Researcher: The target is Endonuclease III from Gemella: MTGLTNKKLNEKAKKVSKYLDRVFPNVECELNFSNNLELIIAVLLSAQCKDEYVNRATVGLFEKYKTIDDYADAKVNDIEKLIKSLGLYKAKSKNIVGMANMLRDVYDYKIPQTREELIKLPGVGRKTANVVLSVGFGIPAIAVDTHVERVTKLMGLVDMNATPLEVEKKLMEIFPMKDWGKIHHQLIHLGRYKLPARGEKDTDPELERLLIE

The starting nanobody is: EVQLVESGGGVVQPGGSLRLSCAASGFTFSDYTMYWYRQAAGIERELIASISPLGTTAYVKSVKGRFTISRDNSENTMYLQMNSLRAEDTGLYYCAKNRRFGYSYNPFSGDGNLYWGQGTLVTVSS

Predicted starting complex, target first:
């Protein structure tokens, strides 16, 4: 639980943002994509999977399948062969084809631009929807994955018992809207490269101070 | 060449209204989320509203309920209807577009990862 007032919490968020701007100045989405269809597929594939492995699998996938119709008409087993290296590849393949069918049949070949409609797509939860909104459409949003949840709790920005939704809402209160997409990627990088759940941490005096304040 | 031209700024009394326009050219306007930023003297630019290609809006808390962003894709124009104006709304108002899809970090918001208009001045004074 944080004992900080909203004023003190906003002040800490500014220090965290300044730190992240210094150590991760140019973060972007690490998934490879050329359009929003490729983006939502890549994000769907990234569930429980490193972006590096997704990027290798999507080379062949995106070469063979170009349009919503290509995916909607695909045999699930043909998709499976191309993404077999990824965890949950059978479920992911079914979700890709199902998502493409919904985009064609329900959404008139347009990827929805609201969270509420995106989560209706097979395999798309709130985290995936927020990534698509932010990265694909530039709509201000903060995706909360296990890295974001863990490091924001470690830094005392959110309550230790907060749900992912409560984390999302708190981060939206304490960071300026212009920074929500950036902060999401910076927090992921913080959790991946400086404060991993397992293995050696790569801290520095400023980060150590932020962790105990 | 991407061009964004703001207009509609002026002097207004507290409680008044203004409607800003942003005329866009040099890109497929209907494909991009568009933004209004504002900058008061001595502080960095603040994102205050966004509107997606299909009309999904977002607002900062300080303007929500008072400002309405809209777009006309057939005229390549975005608007900001500002009602119930307050002294703290005084500043330069900028139309912006991301250089690429999604967000992009830039410590200086003016020229790295966004395309900007020249701004239109809004002054709220009694």

How does it sit?

Modeller: All structures and outcomes here are computed, not measured. Numbering is sequential along each chain, not by an antibody scheme. In CDR1, Thr33 and Tyr35 hydrogen-bond to the backbone of target Phe137 and Gly138, respectively. CDR2 gathers around target Gln113, while framework Leu47 and Val60 rest against target Met177. In CDR3, Gly102 bonds to target Val135, and Tyr103 to target Val27 and His185.

Researcher: What does the first trial, T33H+L54T+T56M+F101M, do?

Modeller: It scores far below the starting design. Both original threonines bonded to target backbone, and Leu54 lay against target Lys110 and Gln113. Losing those side chains may matter, but no reliable pose emerges, and no single change can be blamed.

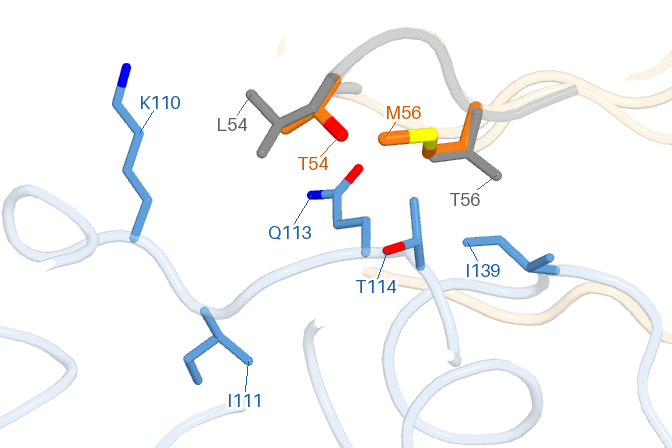
T56M and L54T overlaid on the earlier pose near target Lys110 and Gln113, with old side chains gray, new ones orange and target residues blue. Throughout, dashed lines are the polar contacts of just the one model drawn; the text goes by what most predictions agree on, which may be fewer bonds.

Researcher: And Y35N+S52Q+A58W+F101W?

Modeller: The predicted effect is strongly negative. Binder Tyr35 and Ser52 supplied hydrogen bonds, and Ala58 sat against target Pro140. Altered reach and added bulk could spoil that fit, though the variant's placement is too uncertain to tell.

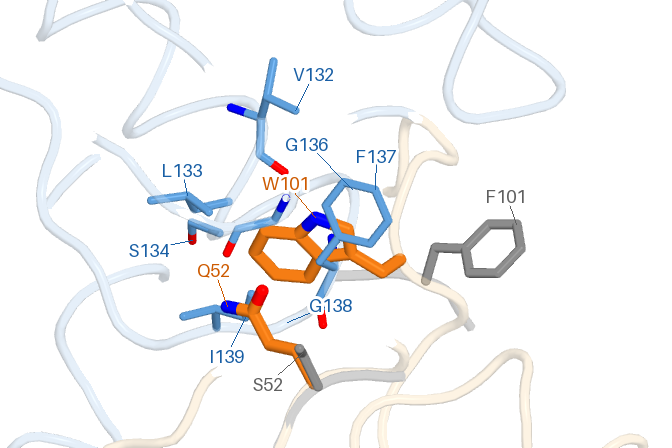
F101W and S52Q overlaid on the earlier pose, with target Gln113, Phe137 and Ile139.

Researcher: What about Y35Q+L54N+T56N+Y105R?

Modeller: It also scores far below the start, without a dependable pose. Amides can hydrogen-bond, but perhaps cannot reproduce the original contacts with target Gly138, Lys110 and Gln113. Binder Tyr105 had no stable contact to lose.

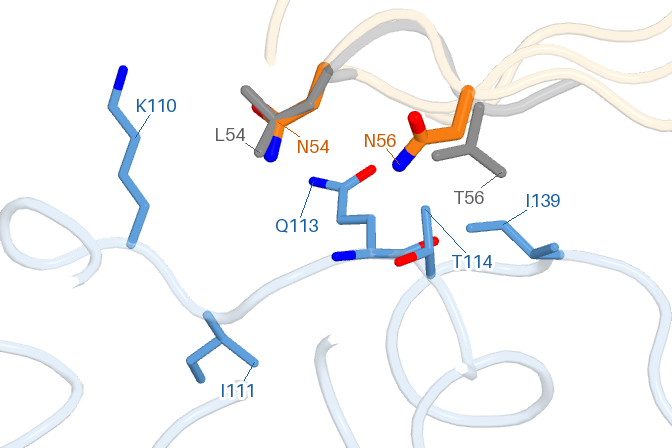
T56N and L54N beside target Lys110, Gln113 and Thr114.

Researcher: How does N106S+P107G+F108Y+S109L fare?

Modeller: It scores above the start and becomes the running best. This previously unengaged CDR3 stretch now meets the target: Ser106 touches Glu28, and Tyr108 lies against Asp179 and Lys182. Binder Ser106 and Leu109 form backbone hydrogen bonds with target Lys182 and Lys178, respectively, while Tyr103 moves to target Phe33. Glycine may let the loop bend into place, but its contribution is not isolated.

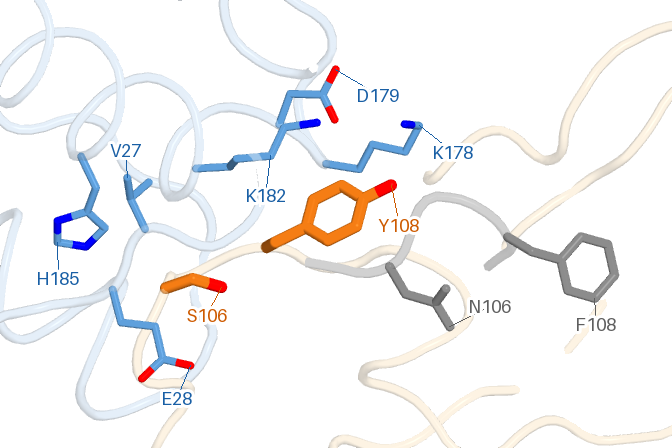
F108Y and N106S near target Glu28, Asp179 and Lys182, with the old binder overlaid on the new pose.

Researcher: What happens with P53H+S104N?

Modeller: The pair scores far below the running best. Where Pro53 simply touched target Gln113, histidine hydrogen-bonds to it and reaches target Phe137. However, binder Leu54 loses its backbone bond to Gln113 and its contact with target Lys110, suggesting that histidine unsettles its neighbours. Position 104 stays unengaged.

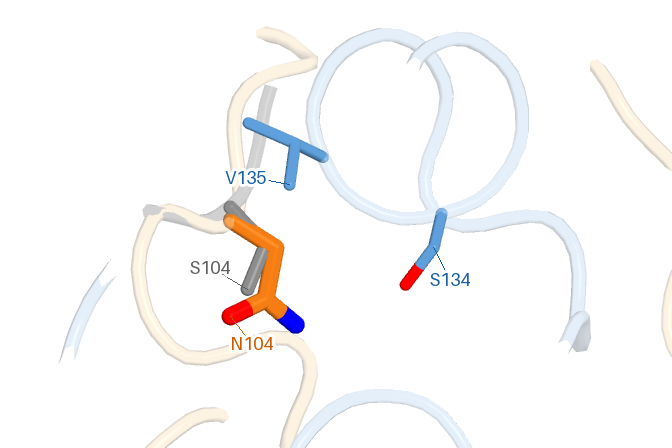
S104N with target Ser134 and Val135.

Researcher: And T56V+R99P+Y103I+G107P?

Modeller: The predicted effect is about neutral, so the running best stays. Val56 retains threonine's packing but lacks the hydroxyl that bonded to target Gln113. Ile103 trades target Phe33 for Ser34 and Asn35, Pro107 settles against target Glu28, Gly181 and His185, and position 99 still has no lasting contact. Gains and losses may cancel.

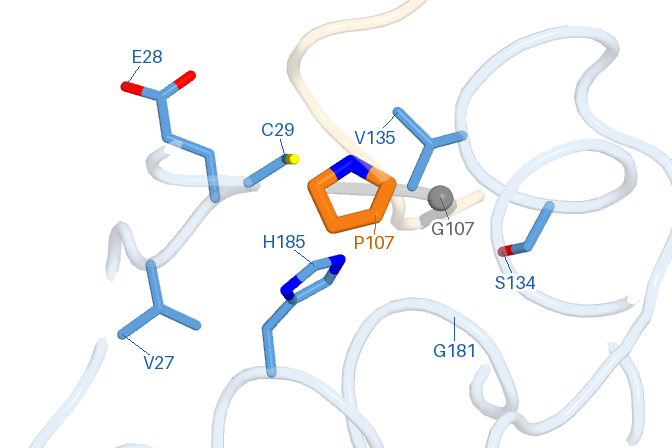
G107P among target Glu28, Gly181 and His185.

Researcher: What does L54S+S104L do?

Modeller: Its predicted effect is negative. Ser54 adds a hydrogen bond to target Gln113 but gives up leucine's contact with target Lys110, while Leu104 only grazes the target. Packing along the lysine may be worth more than the extra bond.

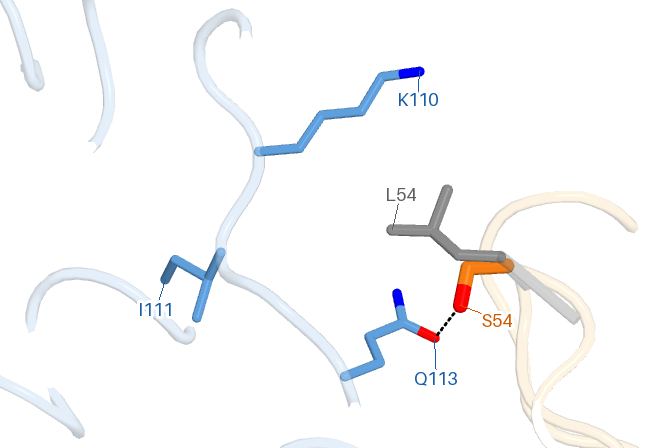
L54S beside target Lys110, Ile111 and Gln113.

Researcher: How about L54Y+Y103V+G107P+D111N?

Modeller: This trial scores far below the running best. Tyr54 preserves leucine's contacts, Val103 still meets target Phe33, and Asn111 stays unengaged. Pro107 packs more extensively than glycine, but binder Leu109 loses its backbone bond to target Lys178. The contacts do not clearly explain so large a drop.

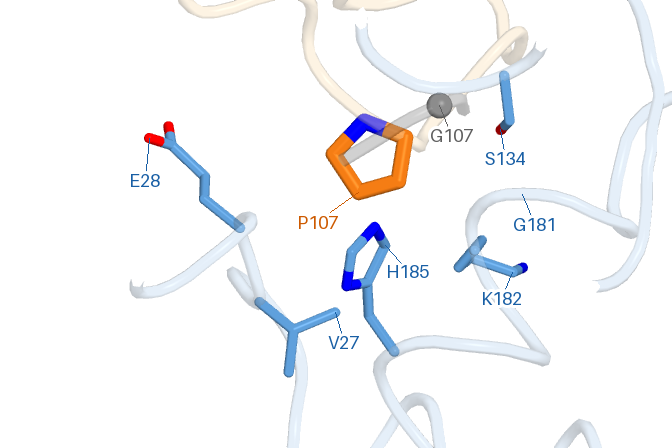
G107P with target Val27, Glu28, Lys182 and His185.

Researcher: What about A58V alone?

Modeller: The predicted effect is positive, and the change is carried forward. Valine keeps alanine's contact with target Pro140 and extends to target Met177, plausibly filling this hydrophobic patch better. Binder Leu109 also reaches Pro140, while Val60 lets go of Met177.

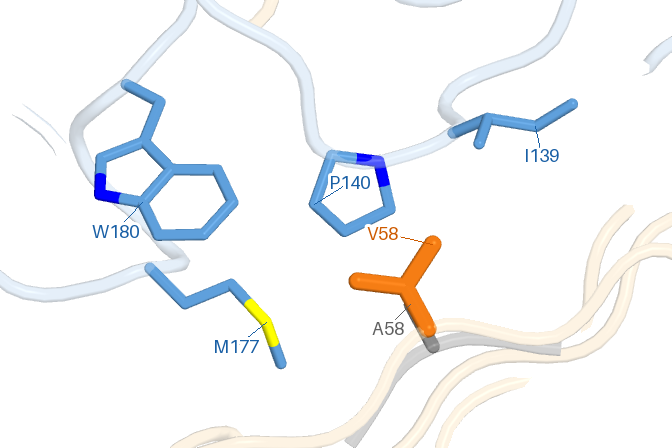
A58V near target Ile139, Pro140, Met177 and Trp180.

Researcher: And F101P+G102P?

Modeller: It scores above the running best and replaces it. Neither position held a steady contact before, and now Pro102 merely brushes target Gly136 and Phe137. Elsewhere, binder Arg100 gains a salt bridge to target Glu28, Tyr103 reaches target Asn35, and Tyr105 pairs its backbone with target Val135. The prolines may stiffen CDR3 in a useful shape, outweighing losses such as Leu109's backbone bond.

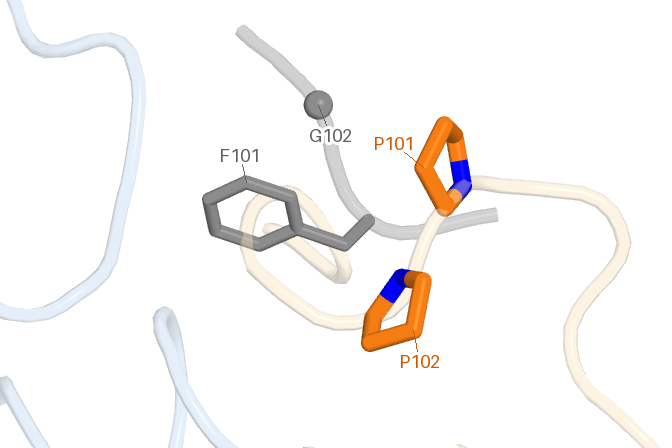
G102P and F101P, with the old binder overlaid on the new pose.

Researcher: What does the reversal P102G do?

Modeller: It scores below the running best. Glycine also only skims the target, but binder Tyr105 loses its backbone bond with target Val135 to Ser104. This isolates a benefit of Pro102, probably through loop shape.

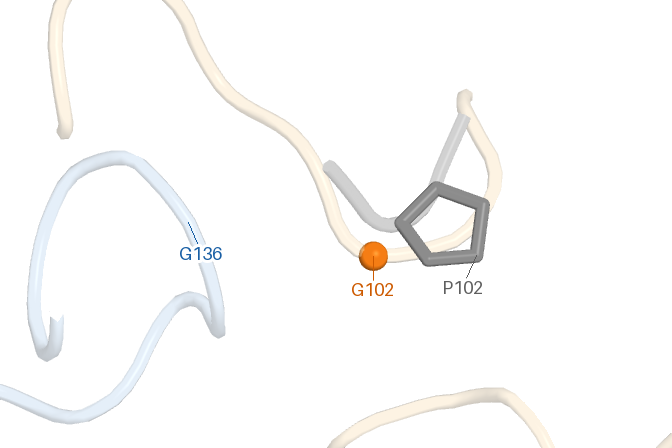
P102G beside target Gly136.

Researcher: How does P102Q+S104E+G107A+Y108G fare?

Modeller: The predicted effect is negative. Gln102 meets target Phe137, but the pose shifts and Glu104 finds no partner. Ala107 lacks glycine's backbone bond to target Lys182, and Gly108 loses tyrosine's hold on target Val27, Lys182 and His185. Any of these could contribute.

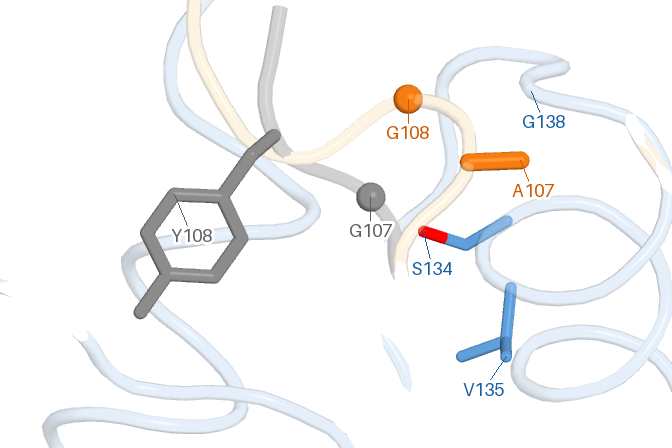
Y108G and G107A with target Ser134, Val135 and Gly138, the old binder overlaid on the new pose.

Researcher: And Y108Q by itself?

Modeller: It scores about level with the running best and is not kept. Glutamine preserves the hydrogen bond to the backbone of target Val27 without the ring's packing, suggesting that the bond matters more than aromatic character.

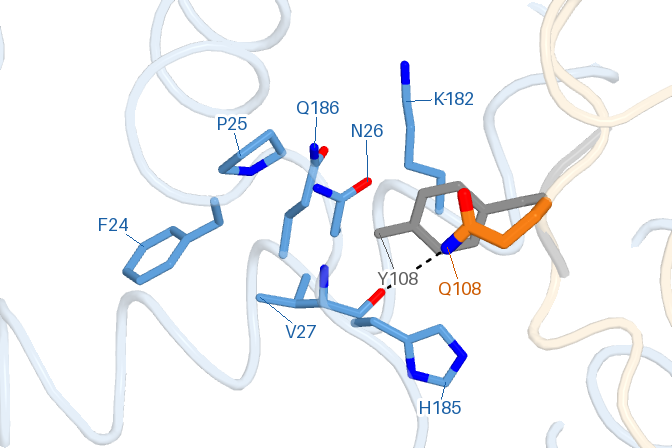
Y108Q near target Val27, Lys182 and His185.

Researcher: What about G107T+Y108M?

Modeller: Together they score below the running best. Thr107 adds hydrogen bonds to target Glu28, but binder Ser106 loses its contacts with target Glu28 and His185. Met108 lies against target Asn26 and Lys182 without bonding to Val27. The new contacts apparently fail to repay those lost.

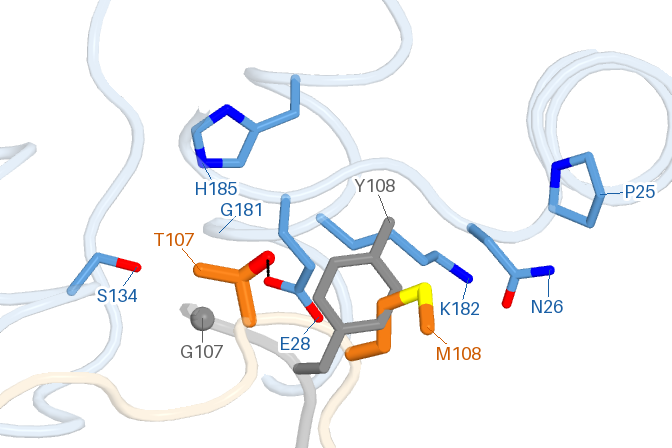
G107T and Y108M among target Asn26, Glu28, Lys182 and His185.

Researcher: What happens with T56V+P102G?

Modeller: Here the predicted effect is negative. Val56 drops the hydrogen bond to target Gln113. Gly102 gains backbone bonds to target Asn36 and Phe137, yet binder Arg100 loses its salt bridge. Since P102G is unfavorable alone, valine's share is unclear.

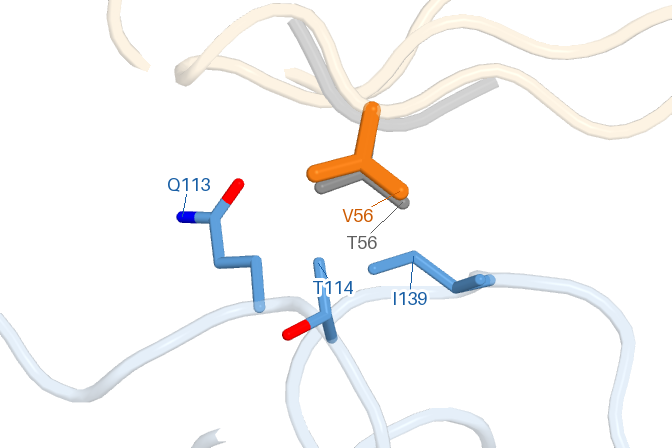
T56V beside target Gln113, Thr114 and Ile139.

Researcher: And V58A+S106N+G107P+L109S?

Modeller: That scores far below the running best. Ala58 still touches target Pro140 but undoes an earlier gain. Asn106 loses target Glu28 and His185, Pro107 touches Glu28 but forfeits the bond to target Lys182, and Ser109 leaves target Lys178. Loosening this stretch probably adds to the cost.

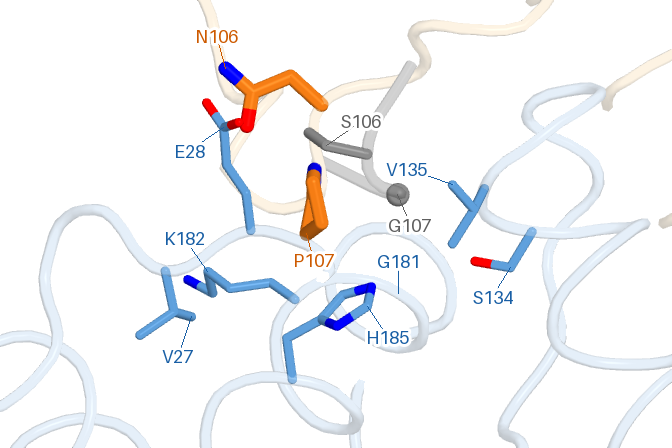
S106N and G107P with target Glu28, Lys182 and His185.

Researcher: Which design is best overall?

Modeller: The one carrying A58V+F101P+G102P+N106S+P107G+F108Y+S109L, which scores far above the start and has a confidently predicted interface: EVQLVESGGGVVQPGGSLRLSCAASGFTFSDYTMYWYRQAAGIERELIASISPLGTTVYVKSVKGRFTISRDNSENTMYLQMNSLRAEDTGLYYCAKNRRPPYSYSGYLGDGNLYWGQGTLVTVSS

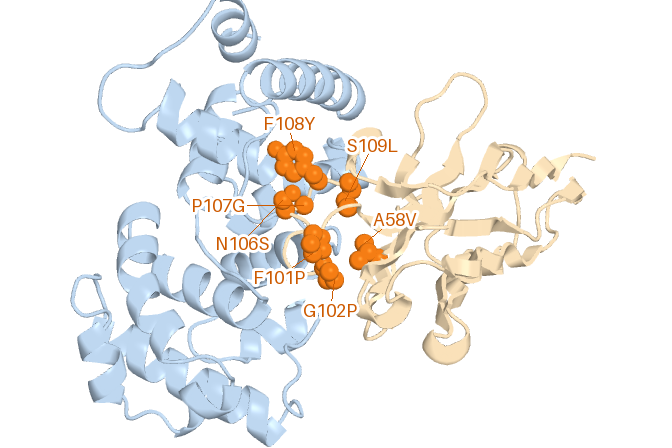
The whole final complex, with the target pale blue, the binder pale orange and side chains that differ from the start as orange spheres.

Researcher: What does this target want from a binder?

Modeller: The predictions favor hydrogen bonds to its backbone, supported by nonpolar packing. The best design keeps the hydroxyls of Thr33, Tyr35, Ser52 and Thr56, along with Leu54 against target Lys110, although none is tested alone. At binder position 58, beside target Pro140, valine is favored over alanine.

In CDR3, they favor Pro102 in a loop that presents Arg100 to target Glu28, Tyr103 to target Phe33 and Tyr105 to target Val135. Small Ser106 and Gly107 bond through their backbones to target His185 and Lys182, and Leu109 covers target Lys178. Position 108 appears to need a long hydrogen-bond donor that reaches target Val27, such as tyrosine or glutamine.

The predictions argue against glycine at 102 and against replacing several CDR1 and CDR2 contacts at once. Larger residues at 107 appear only in combinations that tie or lose against designs with glycine. Above all, be wary of a new contact that costs neighbouring residues theirs.